Client: This site mixes acidic loops with basic residues and a few hydrophobic side chains. How does a nanobody satisfy all three? The target is a KTSC domain-containing protein from Massilia sp. Root418.

Target sequence: MGMTKAVLTEAEDVYVDYDYEGVMFRCEAASRSIFRKFYGEAEHPLPIDHTNKLFNDALRFGERSSKEKYDSADCA

Starting nanobody: QVQLQESGGGLVQAGGSLRLSCAASGTISSRSSMGWYRQAPGKQREWVAGIRRRGGTEYADFVKGRFTISRDNAKNTVFLQMNSLKPEDTAVYYCNRDFEGTPDPDDPWGKGTQVTVSS

A model of the two together, with the target as the first chain:
């Protein structure tokens, strides 16, 4: 069962991992913002819209993850 | 943040061949699904071919059999080998990340490389 946009309303940050496309997302609770980080790259500096196709695919087919994995995502 | 540099375009006679290259800044082309798109004057940009980050290739119906997408991980570069070119293949060709035929809207486009096929 995938995740839903309810992750955007949680009290703590939620991290989403979508290995199929090599990308992770950070749902920041304080700001209600979504940030995108492709494997091997820095986090994109600007938040993305909740209608972003890749984010929604990640919710549907990806996995809930952690800050530790997000910070260390495939940096080789 | 990611910058893409397309190259290898030019003028060629119908039936000829060209090999396009897409150099990505950093190391991202080996870690992401990548694709080629094209845009002729007055037309919408259209998907041409894609290569998945974990392997596998897909092609638009109009180019299947004539074009081959490939990737060189050591060079962080994606290629489009175009054979049997037709005048209707004339367009500016772009590469980008490709998620089942559509790039992420937050990824910028490069300048592209012009392909012109004379009859």
């Amino acid at each position: 069962m995938g995740m839903t946009k309810a992750v955007l309303t949680e009290a703590e940050d939620v991290y989403v991992d979508y290995d199929y496309e090599g990308v992770m997302f950070r749902c920041e609770a304080a700001s209600r913002s979504i940030f995108r980080k492709f494997y091997g790259e820095a986090e994109h500096p600007l938040p993305i819209d909740h209608t972003n196709k890749l984010f929604n695919d990640a919710l549907r087919f990806g996995e809930r993850s952690s800050k530790e994995k997000y910070d260390s995502a495939d940096c080789a | 943040q990611v910058q893409l540099q397309e190259s290898g375009g030019g003028l060629v006679q119908a039936g000829g061949s060209l090999r396009l290259s897409c150099a990505a800044s950093g190391t991202i082309s080996s870690r992401s699904s990548m694709g080629w798109y094209r845009q002729a004057p007055g037309k919408q940009r259209e998907w041409v071919a894609g290569i998945r980050r974990r392997g596998g290739t897909e092609y638009a119906d109009f180019v299947k059999g004539r074009f081959t997408i490939s990737r060189d991980n050591a060079k962080n570069t994606v290629f489009l080998q175009m054979n049997s070119l037709k005048p209707e293949d004339t367009a500016v060709y772009y590469c980008n990340r490709d998620f089942e035929g559509t790039p992420d809207p937050d990824d910028p486009w490069g300048k592209g490389t012009q392909v012109t096929v004379s009859s």

Consultant: The structures are models, so every effect on binding is a prediction. Numbering is sequential along each chain, not by an antibody scheme. Edited residues are the binder's, and the partners they touch are the target's. Each candidate is compared with the incumbent, the best design so far.

Client: Take p.Arg31Tyr with p.Ser32Arg in CDR1. Arg31 pairs with Asp74 and contacts Tyr39, Gly40 and Ala76; Ser32 grazes Phe38.

Consultant: That candidate ranks far lower, with no reliable binding pose. Two bulky neighbours may crowd the loop.

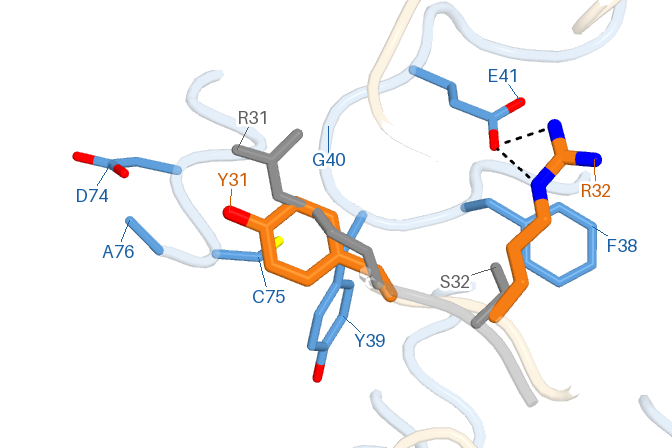
The edits p.Arg31Tyr and p.Ser32Arg near target Phe38, Tyr39 and Asp74, with old side chains gray, new ones orange and target residues blue. Only one of the repeated predictions is pictured each time, with dashes for its possible hydrogen bonds; the description keeps to bonds found in a majority of the models.

Client: What about p.Arg31Leu, replacing that same arginine, with p.Phe99Tyr in CDR3? Phe99 rests against Glu21, Phe38 and Leu54.

Consultant: It ranks much lower. Leu31 finds no lasting partner. Tyr99 hydrogen-bonds to Asp57 but leaves Phe38, and binder Arg53 loses its salt bridge to Asp19, possibly a poor trade.

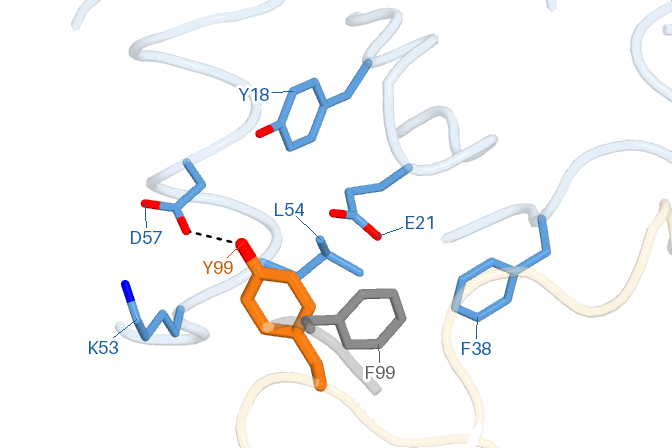
The edit p.Phe99Tyr near target Phe38, Leu54 and Asp57.

Client: And p.Arg53Lys in CDR2 with p.Asp107Tyr in CDR3? Arg53 grips Asp19 by side chain and backbone; Asp107 pairs with Arg36.

Consultant: Far lower, and the model cannot place it confidently. Lysine keeps the charge without arginine's broad hydrogen-bonding group, while tyrosine removes an acid. Either could matter.

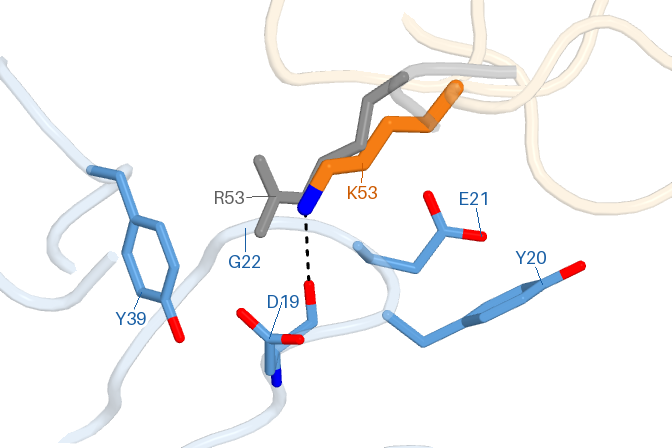
The edit p.Arg53Lys near target Asp19, Glu21 and Tyr39.

Client: How about p.Arg31Asn with p.Thr102Ser? Arg31 has its Asp74 salt bridge, while Thr102 in CDR3 has no regular partner.

Consultant: This ranks higher and becomes the incumbent, with both edits kept. Asn31 lies against Tyr39 and hydrogen-bonds to its backbone; Ser102 stays free. A short polar group may suit that loop, though neither edit is tested alone.

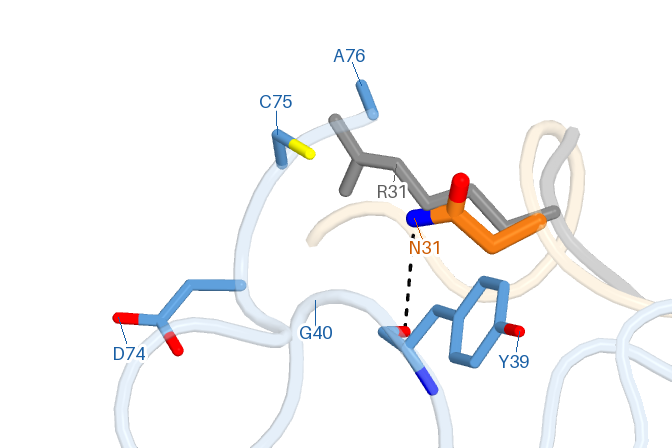
The edit p.Arg31Asn near target Tyr39, Gly40 and Asp74.

Client: Then p.Asn31Tyr with p.Pro105Arg? Asn31 holds Tyr39, and Pro105 in CDR3 brushes Asn52.

Consultant: The pair ranks far lower and has no dependable pose. Tyrosine may be too large, or arginine unwelcome near target Arg36.

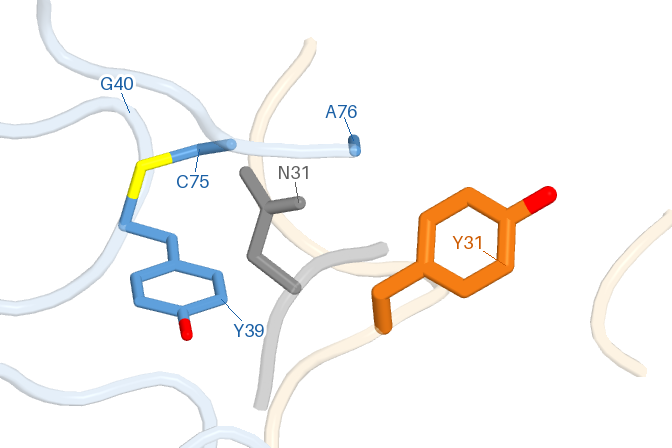
The edit p.Asn31Tyr near target Tyr39 and Gly40.

Client: Consider p.Ile28Leu in CDR1 with p.Asp104Phe in CDR3. Ile28 skims Glu41; Asp104 pairs with Arg36 and hydrogen-bonds to Asn52.

Consultant: Much lower, with placement uncertain. Phenylalanine can make neither polar bond, which is the likelier cause.

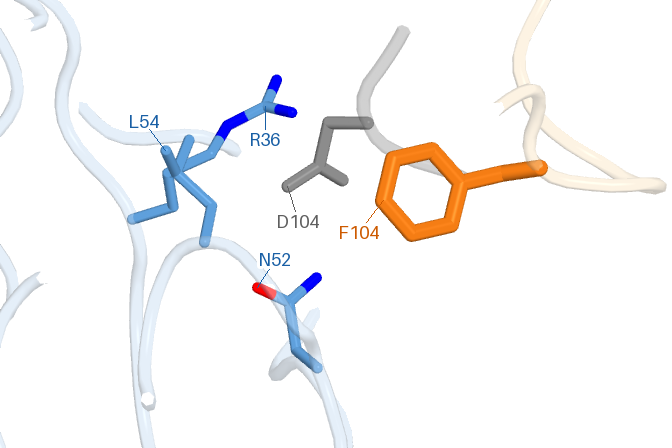
The edit p.Asp104Phe, overlaid on the earlier pose, near target Arg36 and Asn52.

Client: What of p.Phe99Tyr with p.Pro105Thr? Phe99 sits on Glu21, Phe38 and Leu54, and Pro105 just reaches Asn52.

Consultant: It ranks far lower, and the binder shifts. Tyr99 again swaps Phe38 for Lys53 and Asp57, while Thr105 grazes Arg36. Binder Asn31 releases Tyr39 and binder Arg53 loses its salt bridge, suggesting that the shift has distant costs.

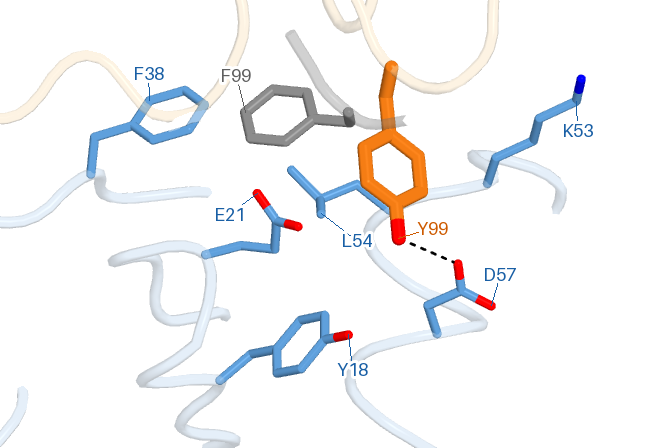
The edit p.Phe99Tyr near target Phe38, Lys53 and Asp57.

Client: Suppose p.Arg52Met in CDR2 with p.Asp98His in CDR3. Both old residues lightly touch Glu21, and Arg52 also Tyr20.

Consultant: That ranks far lower, without a convincing pose. Such light contacts explain little, though losing a positive charge beside an acidic loop may hurt.

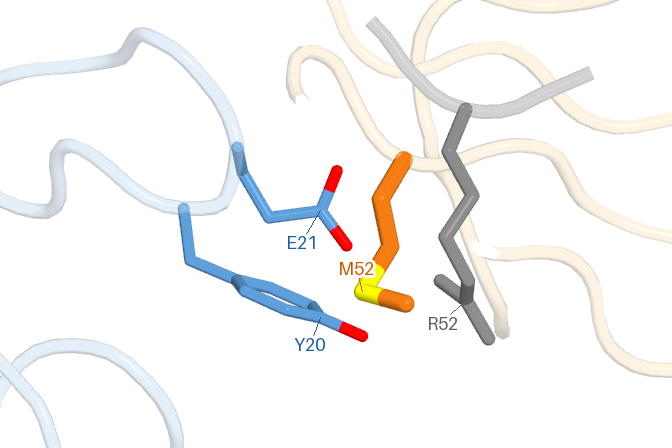
The edit p.Arg52Met near target Tyr20 and Glu21.

Client: And p.Ile28Phe with p.Asp106Leu? Ile28 skims Glu41; Asp106 in CDR3 only brushes Arg36, His44, Ile48 and Asn52.

Consultant: It ranks higher, so both edits pass into the new incumbent. Phe28 still only skims Glu41, but Leu106 settles against Arg36, His44 and Ile48. Covering that partly hydrophobic patch plausibly helps, though the credit cannot be separated.

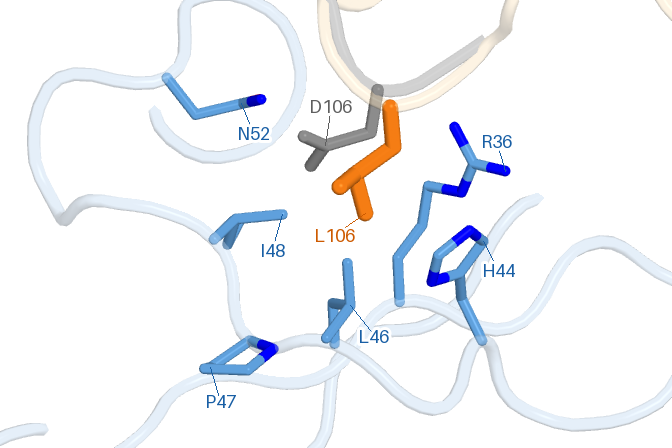
The edit p.Asp106Leu near target Arg36, His44 and Ile48.

Client: How does p.Ser29Arg in CDR1 fare with p.Asp107Gln? Ser29 grazes Glu41, and Asp107 pairs with Arg36.

Consultant: It ranks much lower. Arg29 contacts Glu41 and adds a backbone hydrogen bond, but Gln107 loses Arg36 and binder Asp104 releases Asn52. The missing charge probably outweighs the gain.

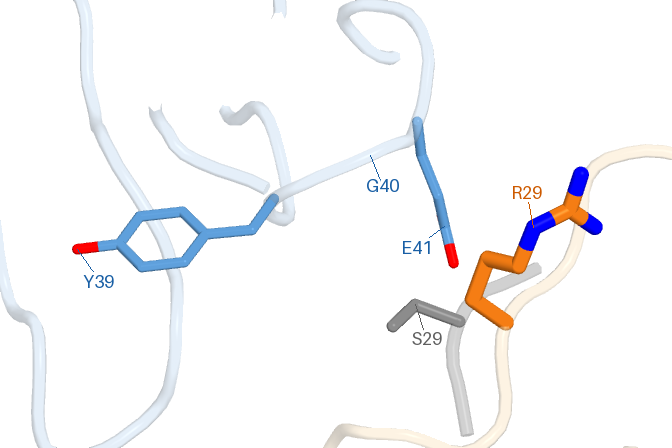
The edit p.Ser29Arg near target Tyr39, Gly40 and Glu41.

Client: What about p.Ser32Ala with p.Phe99Gly? Ser32 brushes Phe38 and Glu41; Phe99 covers Glu21, Phe38 and Leu54.

Consultant: Far lower, with a displaced pose. Ala32 meets Phe38, but Gly99 merely grazes Asn52, and binder Arg52 and Arg53 lose their salt bridges. The ring seems to seat the interface.

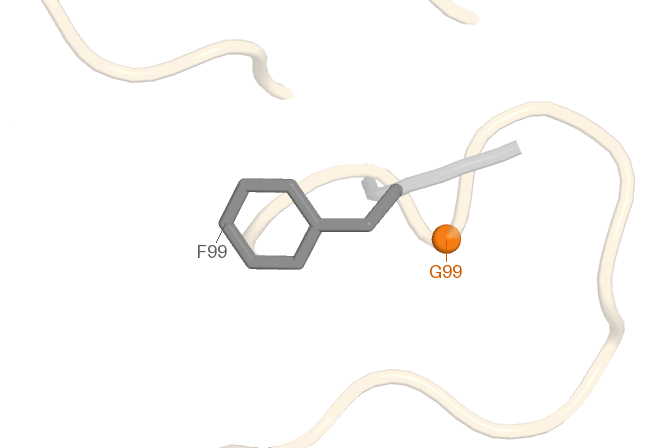
The edit p.Phe99Gly, with the old binder overlaid on the new pose and no target residue close enough to draw.

Client: Take p.Phe99Tyr with p.Leu106Met. Phe99 has those same partners, and Leu106 lies on Arg36, His44 and Ile48.

Consultant: The candidate ranks far lower. Met106 keeps leucine's partners, while Tyr99 again leaves Phe38 and bonds to Asp57. That recurring move suggests the hydroxyl misplaces the ring, although tyrosine is never tested alone.

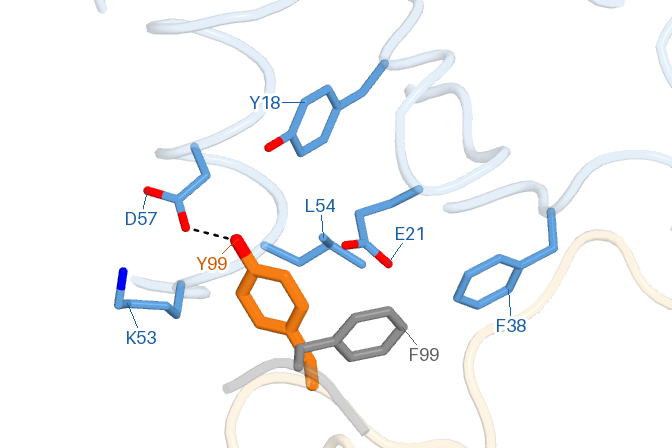
The edit p.Phe99Tyr near target Glu21, Phe38 and Asp57.

Client: And p.Glu100Asp with p.Pro105Ile? Glu100 in CDR3 pairs with Lys53, close to the like-charged Asp57; Pro105 skims Asn52.

Consultant: Much lower, and no trustworthy pose emerges. Aspartate may be too short for Lys53, or the loop may need proline's rigidity.

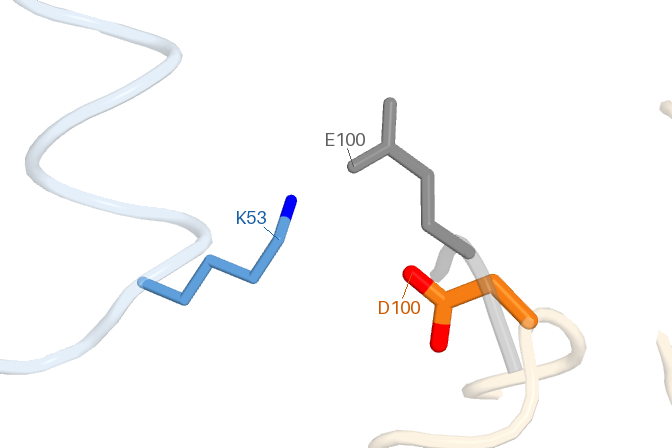
The edit p.Glu100Asp, overlaid on the earlier pose, near target Lys53.

Client: What of p.Leu106Phe with p.Asp107Asn? Both old residues contact Arg36, and Leu106 also His44 and Ile48.

Consultant: Together they rank far lower. Phe106 adds Leu46, but Asn107 has no stable partner and binder Asp104 loses Asn52. Asparagine nearly matches aspartate's shape, which points to charge.

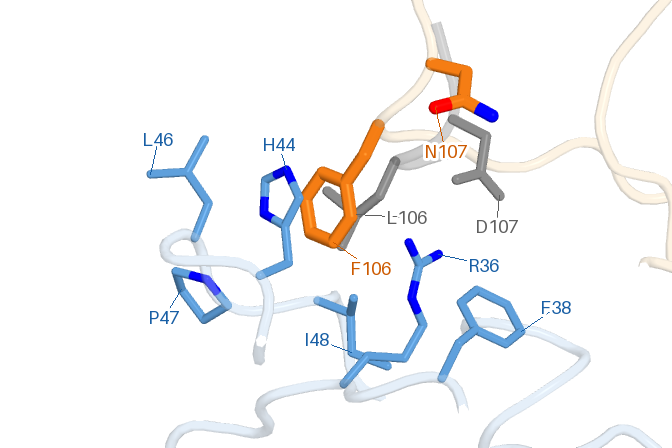
The edits p.Leu106Phe and p.Asp107Asn near target Arg36, His44, Leu46 and Ile48.

Client: Consider p.Ser29Ala with p.Asp107Ile, at the light Glu41 contact and the Arg36 salt bridge.

Consultant: That also ranks far lower. Neither new residue engages the target, binder Asp104 again loses Asn52, and binder Arg53 loses its salt bridge. Asp107 may help hold its loop in place.

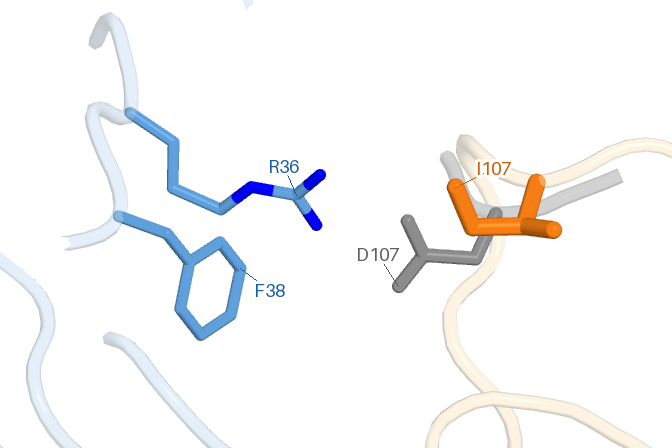
The edit p.Asp107Ile near target Arg36 and Phe38.

Client: How about p.Ser29Phe with p.Ser33Asp in CDR1? Ser29 grazes Glu41; Ser33 hydrogen-bonds to Glu21.

Consultant: It ranks much lower and cannot be placed reliably. Aspartate would face another acid, so repulsion is plausible.

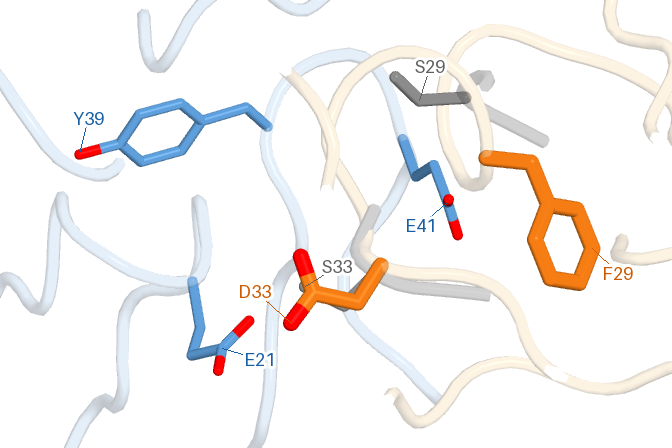
The edits p.Ser33Asp and p.Ser29Phe, overlaid on the earlier pose, near target Glu21, Tyr39 and Glu41.

Client: And p.Thr27Gly in CDR1 with p.Pro105Leu? Thr27 brushes Gly40 and Glu41, and Pro105 brushes Asn52.

Consultant: Far lower. Gly27 keeps those light contacts, Leu105 has none that last, and binder Ser29 closes on Glu41. The contacts don't explain the drop; looser loops might.

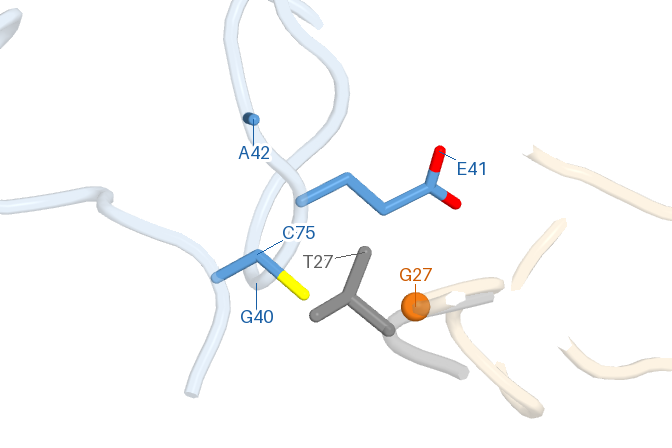
The edit p.Thr27Gly near target Gly40 and Glu41.

Client: Suppose p.Ser32Arg with p.Leu106Asn. Ser32 skims Phe38 and Glu41; Leu106 covers Arg36, His44 and Ile48.

Consultant: This ranks far lower, with no credible pose. Arginine may again crowd CDR1, and asparagine probably suits Ile48 poorly.

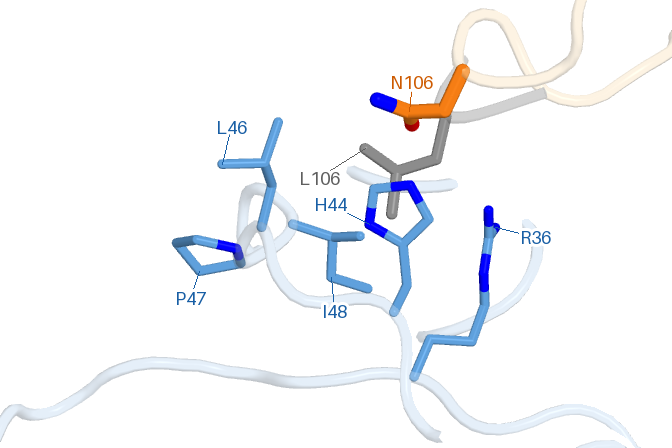
The edit p.Leu106Asn near target Arg36, His44 and Ile48.

Client: What about p.Asp104Gly with p.Pro105Gly? Asp104 holds Arg36 and Asn52, which Pro105 also grazes.

Consultant: Much lower, and the pose is uncertain. Adjacent glycines remove a salt bridge and probably loosen the loop.

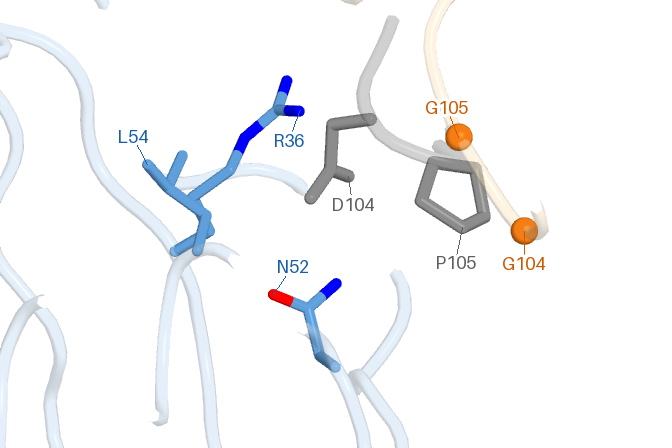
The edits p.Asp104Gly and p.Pro105Gly, overlaid on the earlier pose, near target Arg36 and Asn52.

Client: Which design is best overall?

Consultant: The incumbent, carrying p.Ile28Phe, p.Arg31Asn, p.Thr102Ser and p.Asp106Leu. It ranks far higher than the start, with a confidently modelled interface.

Final nanobody: QVQLQESGGGLVQAGGSLRLSCAASGTFSSNSSMGWYRQAPGKQREWVAGIRRRGGTEYADFVKGRFTISRDNAKNTVFLQMNSLKPEDTAVYYCNRDFEGSPDPLDPWGKGTQVTVSS

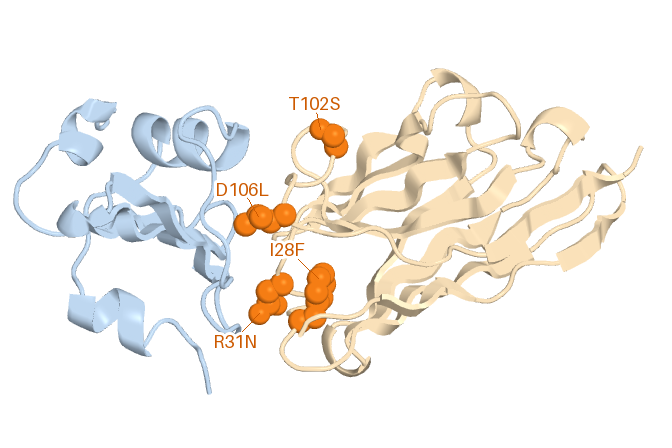
The whole final complex, with the target pale blue, the binder pale orange and side chains that differ from the start as orange spheres.

Client: So what does this target want?

Consultant: The predictions favor complementary charges around hydrophobic contacts. Binder Arg52, Arg53 and Arg54 meet target Asp19 and Glu21, with binder Ser33 hydrogen-bonding to Glu21, and binder Arg97 pairs with Glu41. Acids at binder positions 104 and 107 hold target Arg36, while binder Glu100 reaches Lys53. Binder position 99 suits phenylalanine, against target Phe38 and Leu54, and 106 suits a hydrophobic residue such as leucine, against His44 and Ile48.

Since edits come in pairs, individual causes remain inferences. Still, the predictions argue against neutralizing binder positions 104 or 107, tyrosine or glycine at 99, large side chains at 32, tyrosine at 31, an acid at 33, and replacing Pro105.